# Designing a nanobody against Fulvivirga phosphoribosylpyrophosphate synthetase

The target is phosphoribosylpyrophosphate synthetase from Fulvivirga, possibly a single domain of it: MSKHDLHTVVEVLNTLKKEGFKDDFEFSNHSLKRVGQSKPYKVSEVEVVDEFRFEGETNPSDSSILYALKTEDGKKGTLIDSYGPQSNVELQNFIKEAS

The starting nanobody, numbered sequentially along its chain: QVQLVESGGGLVQAGDSLRLSCAASGRTSNNHVDGWFRQALGKEREFVAVITYLPGSGYYTDSVKGRFTISRDNAKNTVYLQMNSLKPEDTAVYYCARALSLMAAIENAPSDYNYWGQGTQVTVSS

Backbone model:
Amino acid sequence: MSKHDLHTVVEVLNTLKKEGFKDDFEFSNHSLKRVGQSKPYKVSEVEVVDEFRFEGETNPSDSSILYALKTEDGKKGTLIDSYGPQSNVELQNFIKEAS
Amino acid sequence: QVQLVESGGGLVQAGDSLRLSCAASGRTSNNHVDGWFRQALGKEREFVAVITYLPGSGYYTDSVKGRFTISRDNAKNTVYLQMNSLKPEDTAVYYCARALSLMAAIENAPSDYNYWGQGTQVTVSS
């Protein structure tokens, strides 16, 4: 079943929380990390479990994707990726390789 | 290290509109959540509206749906609350708040929010 069908932000977040995805991830300085932690994750340590796309109301090219991630050390959480003019190629490559 | 400063409150008549602003300083992340809360005299602080960095409309407590609109200007690092059709029961101190976790947008409990402004008074006379 596709999880990118209609869902509001809050509906998606509530579903993910119920499934244990409660951490926030960020991609910065060429690496994936949990927010507030310094440990970088290698691509081999990360599994992309699901993704949810949110499109901009006035400009669809301003969309974002919310990824649900699991890591080898047992953390589950979310990562936001913005598409369009502000897209992050390094993040997109990381996600592609971890998928 | 995040500071939030509200402005735009005041004394108005029932049926009037006001726009509150929340200017934020300090570092931002796209997993942050911004909210408006209010506290009437003698009552607990209650959730009003929330916005995330994900595309989509804001989320509102039932009593303000259709009258209030939350929005953001990312270039100015400012969150707005447009309040239309004001009623005397909207009288309160309005606080903006920022949470550092995306999951705060689910429950919108005050304890989920890490940074708070000092508040701006909105008074609606009949």

All structures and outcomes here are computed predictions, not laboratory measurements.

## The CDR loops

Step 1. The starting design is the first reference. Its N31 rests against target D24, while L102 touches target L13 and I80 and makes a backbone hydrogen bond to D24. What do N31T and L102I do?

Result: The score is essentially unchanged, and the reference stays. Both replacements keep these contacts, probably because their sizes are similar, and binder N30 gains a hydrogen bond to target I80's backbone.

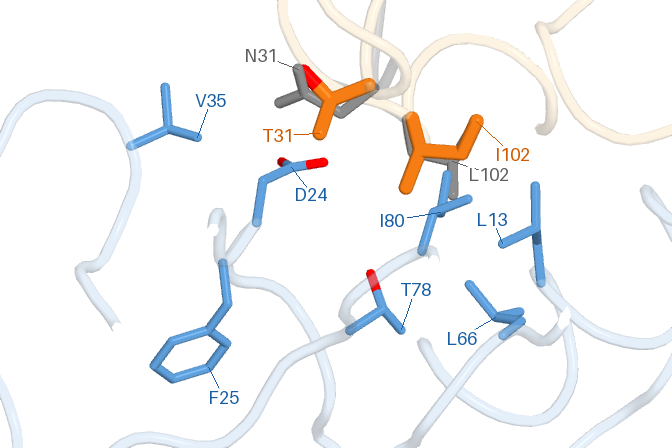
N31T and L102I near target L13, D24 and I80, with old side chains gray, new ones orange and target residues blue. Only one of the repeated predictions is pictured each time, with dashes for its possible hydrogen bonds; a bond that most other predictions lack is treated as absent in the text.

Step 2. Binder T52, in CDR2, only grazes target V9. How does T52G fare?

Result: It is far inferior by the score. Glycine makes no lasting target contact. So small a loss hardly explains the drop, but added flexibility might unsettle the loop.

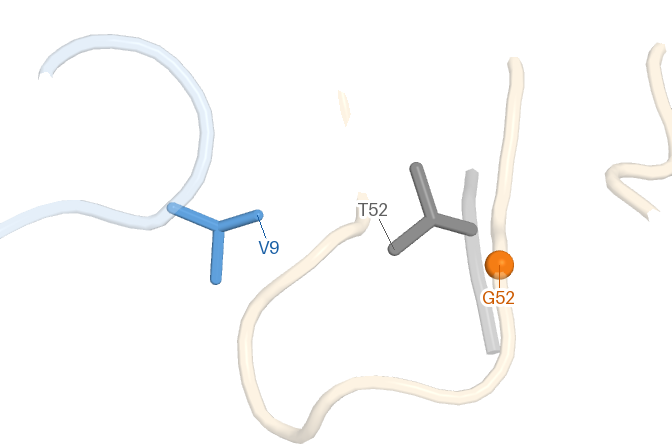
T52G beside target V9.

Step 3. In CDR1, binder S29 brushes target E26. What comes of S29L?

Result: The edit is superior by the score and enters the reference. Leucine reaches target V35, a suitable nonpolar partner. Binder N30 now hydrogen-bonds to target I80's backbone and N31 to target D24, suggesting a better-seated loop.

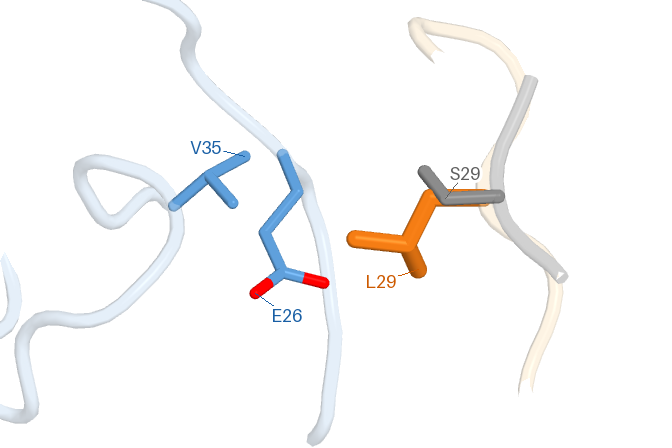
S29L with target E26 and V35.

## Polar contacts at target D24 and I80

Step 4. Binder N30 lies against target I80 and bonds to its backbone, while S101 in CDR3 hydrogen-bonds to target D24. What happens with N30Q and S101A?

Result: By the score, the pair is far inferior. The longer glutamine still touches I80 but bonds to target S82 instead, and alanine has no hydroxyl to offer D24. Either change could be responsible.

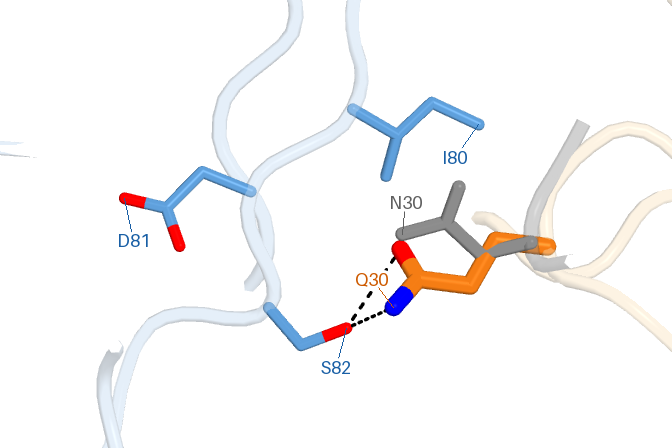
N30Q near target I80, D81 and S82.

Step 5. Can S101Y stand in for the serine that bonds to target D24?

Result: The design is far inferior by the score, with no reliable placement on the target. Tyrosine has a hydroxyl too, but probably holds it too far out.

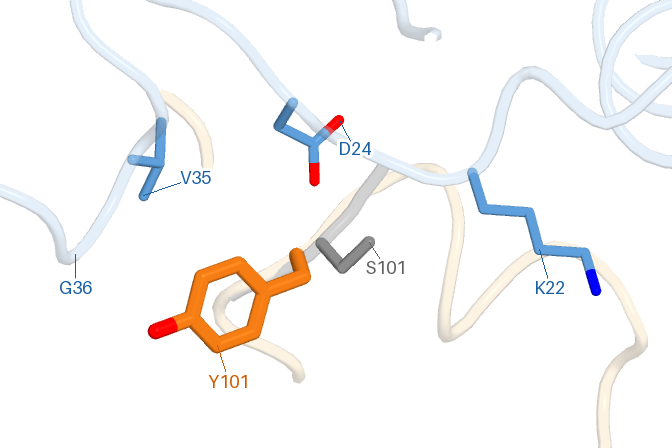
S101Y near target K22 and D24.

## CDR2 and the hydrophobic patch

Step 6. Binder L54 nestles among target V9, F54, L66 and I80, and Y59 touches target V10. How do L54K and Y59I compare?

Result: They are inferior by the score. Isoleucine retains V10, but lysine keeps only I80 and bonds to target S82. Binder N31 also loses target D24. A charge plausibly suits this oily patch poorly, though the edits are not separated.

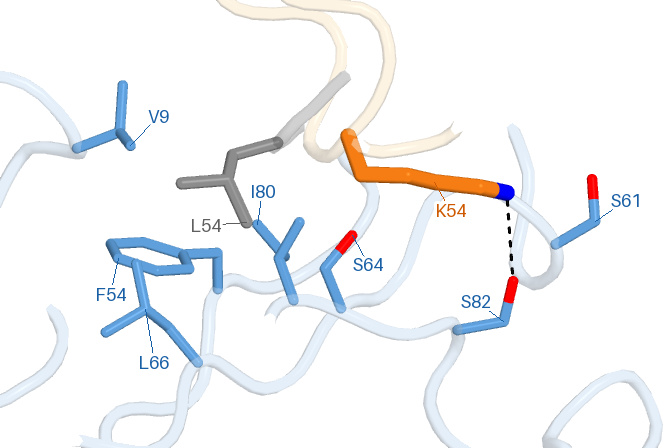
L54K among target V9, F54, L66, I80 and S82.

Step 7. Binder R27 forms a salt bridge with target E26, and P55 sits against target F54, E55, S63 and S64. What follows from R27P and P55I?

Result: The score rates this variant inferior. The salt bridge disappears, and isoleucine touches target V9, F54, S64 and I80. Binder L54 loses V9 and N31 loses target D24, so the new packing may come at the expense of established contacts.

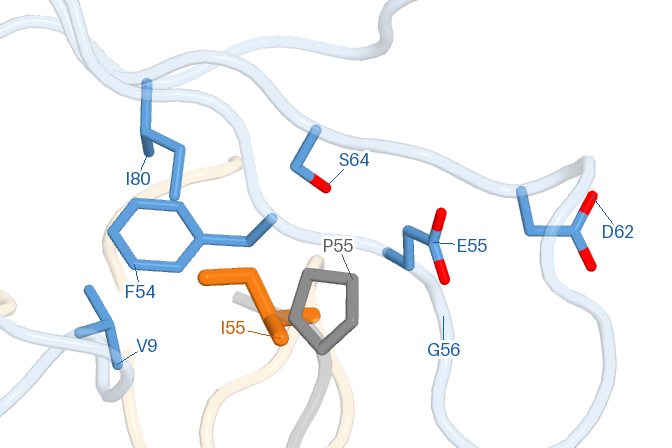
P55I near target V9, F54, S64 and I80.

Step 8. What does P55H alone do to the proline's contacts with target F54, E55, S63 and S64?

Result: It comes out far inferior by the score. Histidine keeps only F54, and binder N30 and N31 lose their hydrogen bonds to the target. Proline's compact, rigid ring may help position the whole binder.

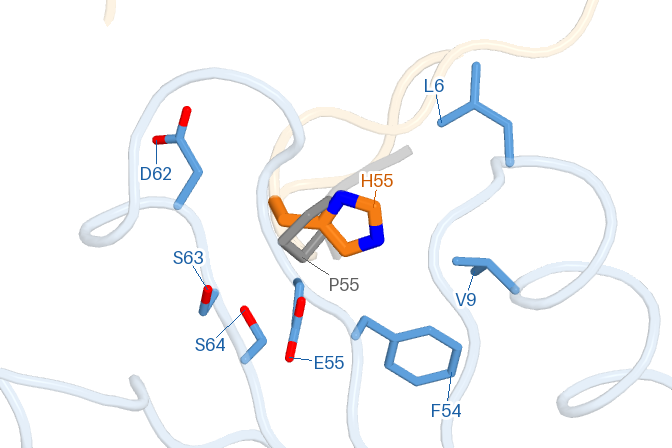
P55H near target F54, E55, S63 and S64.

Step 9. Binder L29 leans on target V35, and P55 on the stretch around target F54 and S64. Where do L29F and P55L lead?

Result: They lead to a far inferior score. Phenylalanine loses V35 and just skims target E26. The new leucine meets target V9, F54, S64 and I80, while binder L54 loses V9 and F54, perhaps displaced by its neighbor.

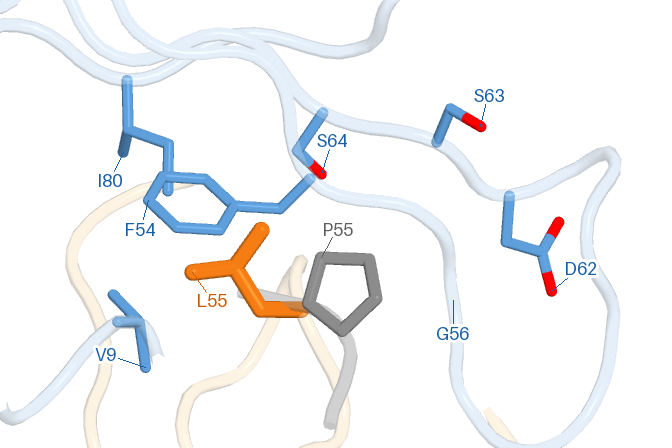
P55L near target V9, F54, S64 and I80.

## Around target D24 and V9

Step 10. Binder N31 both touches and hydrogen-bonds to target D24. What is the effect of N31V?

Result: Valine is far inferior by the score. It stays against D24 but cannot bond through its side chain. The threonine tolerated earlier, in a different background, is similarly shaped but polar, so polarity probably matters beside this carboxylate.

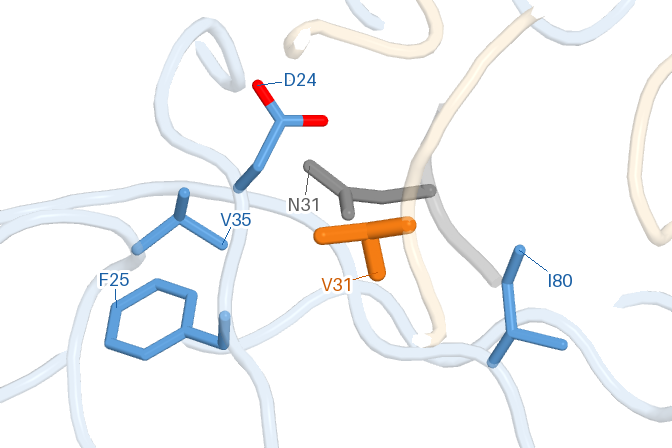
N31V beside target D24.

Step 11. Binder Y53 makes glancing contact with target S64, as L100 does with target D24. How do Y53P and L100S perform?

Result: Together they are far inferior by the score. Proline meets target I80, and serine brushes target D24 and V35. Binder N30 and N31 lose their hydrogen bonds, hinting that the replaced residues help shape the loops.

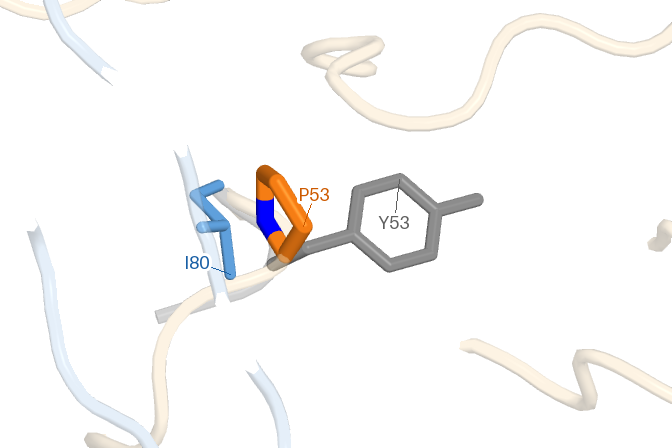
Y53P beside target I80.

Step 12. Binder G56 has only a faint contact with target V9. What does G56I bring?

Result: It brings a far inferior score. Isoleucine settles against V9 and binder S57 bonds to target E57, but S57 loses V9, binder L54 loses target L66, and N31 loses its bond to target D24. This side chain seems to shift the interface.

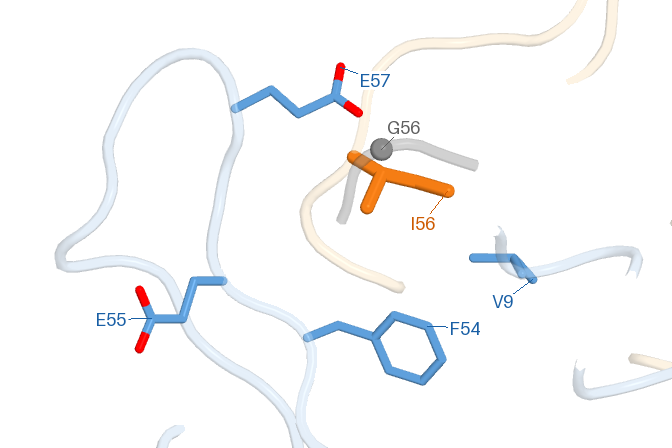
G56I near target V9 and E57.

Step 13. Binder L54 contacts target V9, F54, L66 and I80, while I106 in CDR3 lies along target L13, N14 and K17 on a helix. What about L54F and I106F?

Result: The combination is far inferior by the score, and its docking is uncertain. One or both rings may be too bulky.

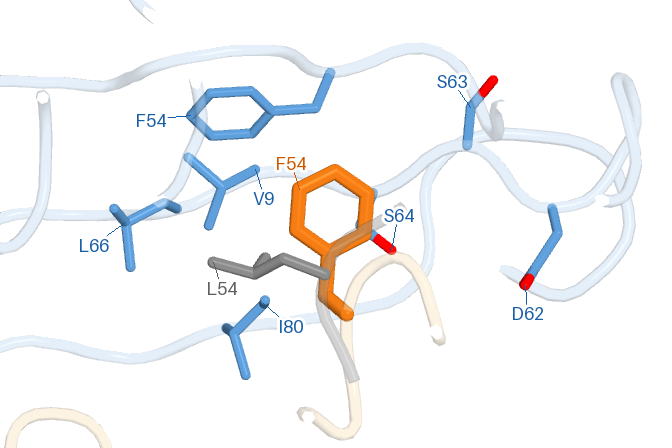
L54F near target V9, F54, L66 and I80.

## The target's acidic residues and their neighbors

Step 14. Binder S101 offers its hydroxyl to target D24. How does S101D compare?

Result: Aspartate is far inferior by the score and yields no dependable binding mode. It likely sets one negative charge against another while removing a hydrogen-bond donor.

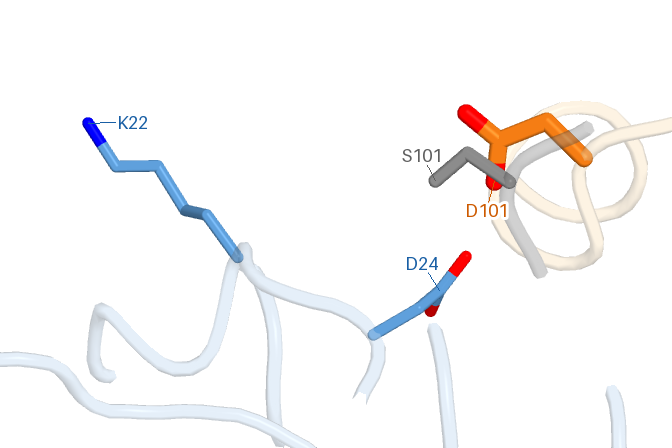
S101D near target K22 and D24.

Step 15. Binder N30 touches target I80 and bonds to its backbone, and S57 rests on target V9. What changes with N30D and S57H?

Result: The score puts this design far below the reference. Aspartate, lacking asparagine's donor group, hardly reaches I80. Histidine trades V9 for contact and a hydrogen bond with target E57. Either edit may contribute.

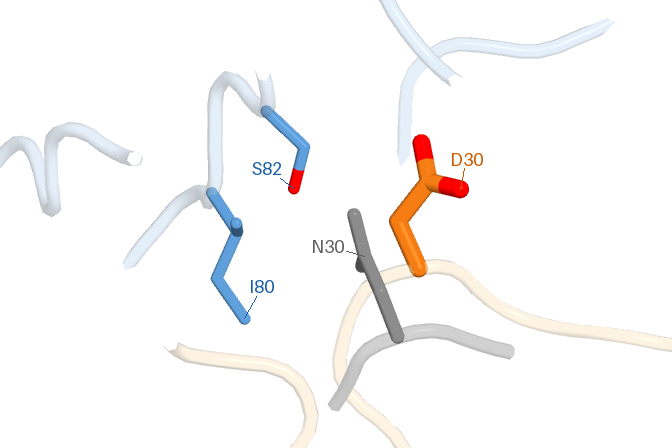
N30D near target I80 and S82.

Step 16. Binder L29 meets target V35, and S101 bonds to target D24. How do L29H and S101V fare?

Result: They prove far inferior by the score, with no trustworthy pose. Losing the serine fits the earlier results at that position, though histidine may share the blame.

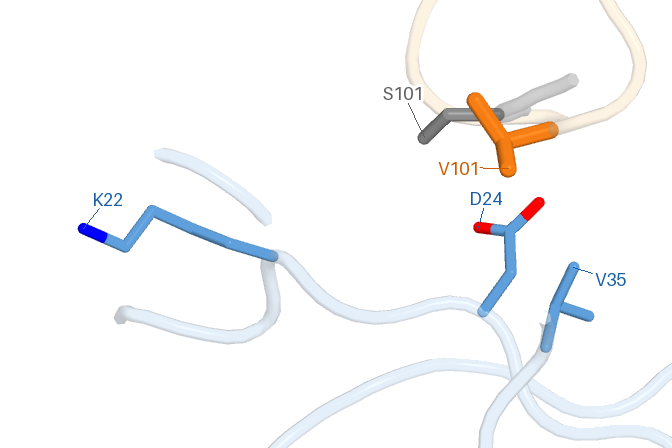
S101V near target K22, D24 and V35.

Step 17. Binder N31 bonds to target D24, whereas P110 in CDR3 has no persistent target contact. What do N31R and P110E produce?

Result: The variant is far inferior by the score. Despite its positive charge, arginine leaves D24 for target I80, perhaps because it is too long. Binder N30 loses I80, and the new glutamate finds no steady partner.

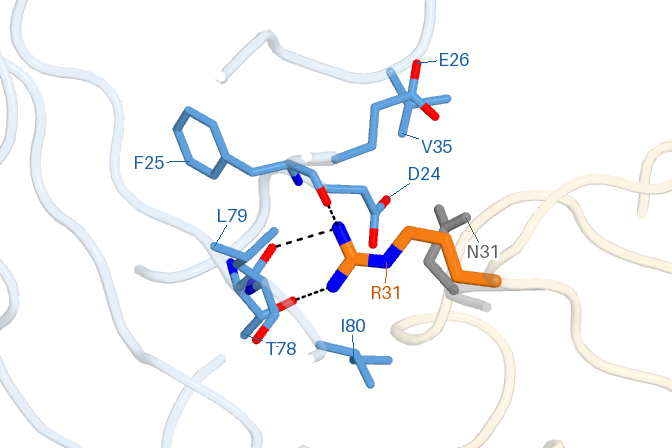
N31R near target D24 and I80.

Step 18. Binder G56 skims target V9, and Y59 lies on target V10. What happens with G56W and Y59H?

Result: The pair is superior by the score and becomes the reference. Tryptophan hydrogen-bonds to target E55's backbone, lies against target E57 and bonds to it through its own backbone. Histidine keeps V10, while binder M103 gains target L16 and I106 gains V10. Unlike isoleucine, tryptophan has a ring NH that may suit this polar loop, but neither edit is tested alone.

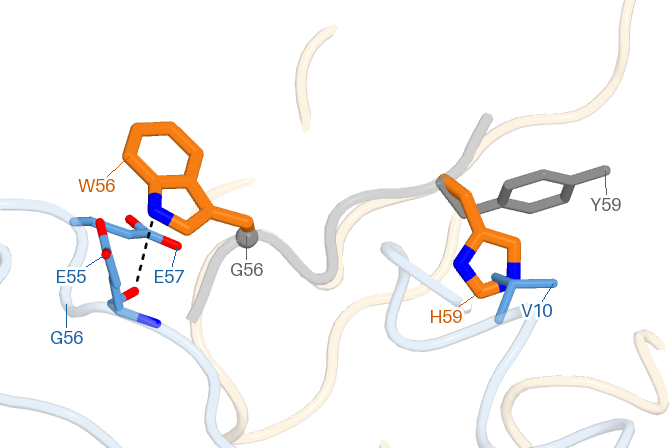
G56W and Y59H with target V10, E55 and E57.

## What this target wants

The best design carries S29L, G56W and Y59H. It is far superior to the start by the score, and its interface is confidently predicted: QVQLVESGGGLVQAGDSLRLSCAASGRTLNNHVDGWFRQALGKEREFVAVITYLPWSGHYTDSVKGRFTISRDNAKNTVYLQMNSLKPEDTAVYYCARALSLMAAIENAPSDYNYWGQGTQVTVSS

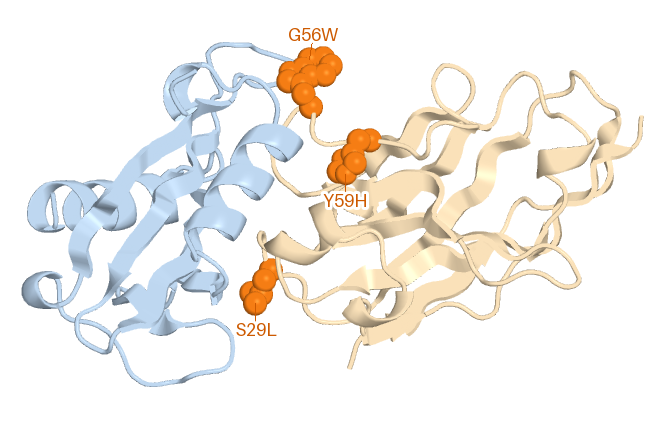
The final complex, with the target pale blue, the binder pale orange and changed side chains as orange spheres.

The predictions favor small polar side chains around target D24, namely binder S101 and N31, along with binder N30 bonding to target I80's backbone. Binder R27 supplies a positive charge for target E26.

For nonpolar packing, they favor binder L29 on target V35, L54 in the patch of target V9, F54, L66 and I80, and a compact P55 beside it. Binder L102, M103 and I106 cover the helix around target L13, though their individual roles are untested. Binder W56 at the target's E55–E57 loop and H59 on target V10 are favored as a pair.

The predictions argue against a bulky or acidic residue at binder position 101, valine at 31, glycine at 52, histidine at 55 and isoleucine at 56. Lysine or phenylalanine at binder position 54 also looks unpromising, though each appears only alongside another edit. Overall, the favored edits add contacts while preserving the hydrogen bonds to target D24 and I80.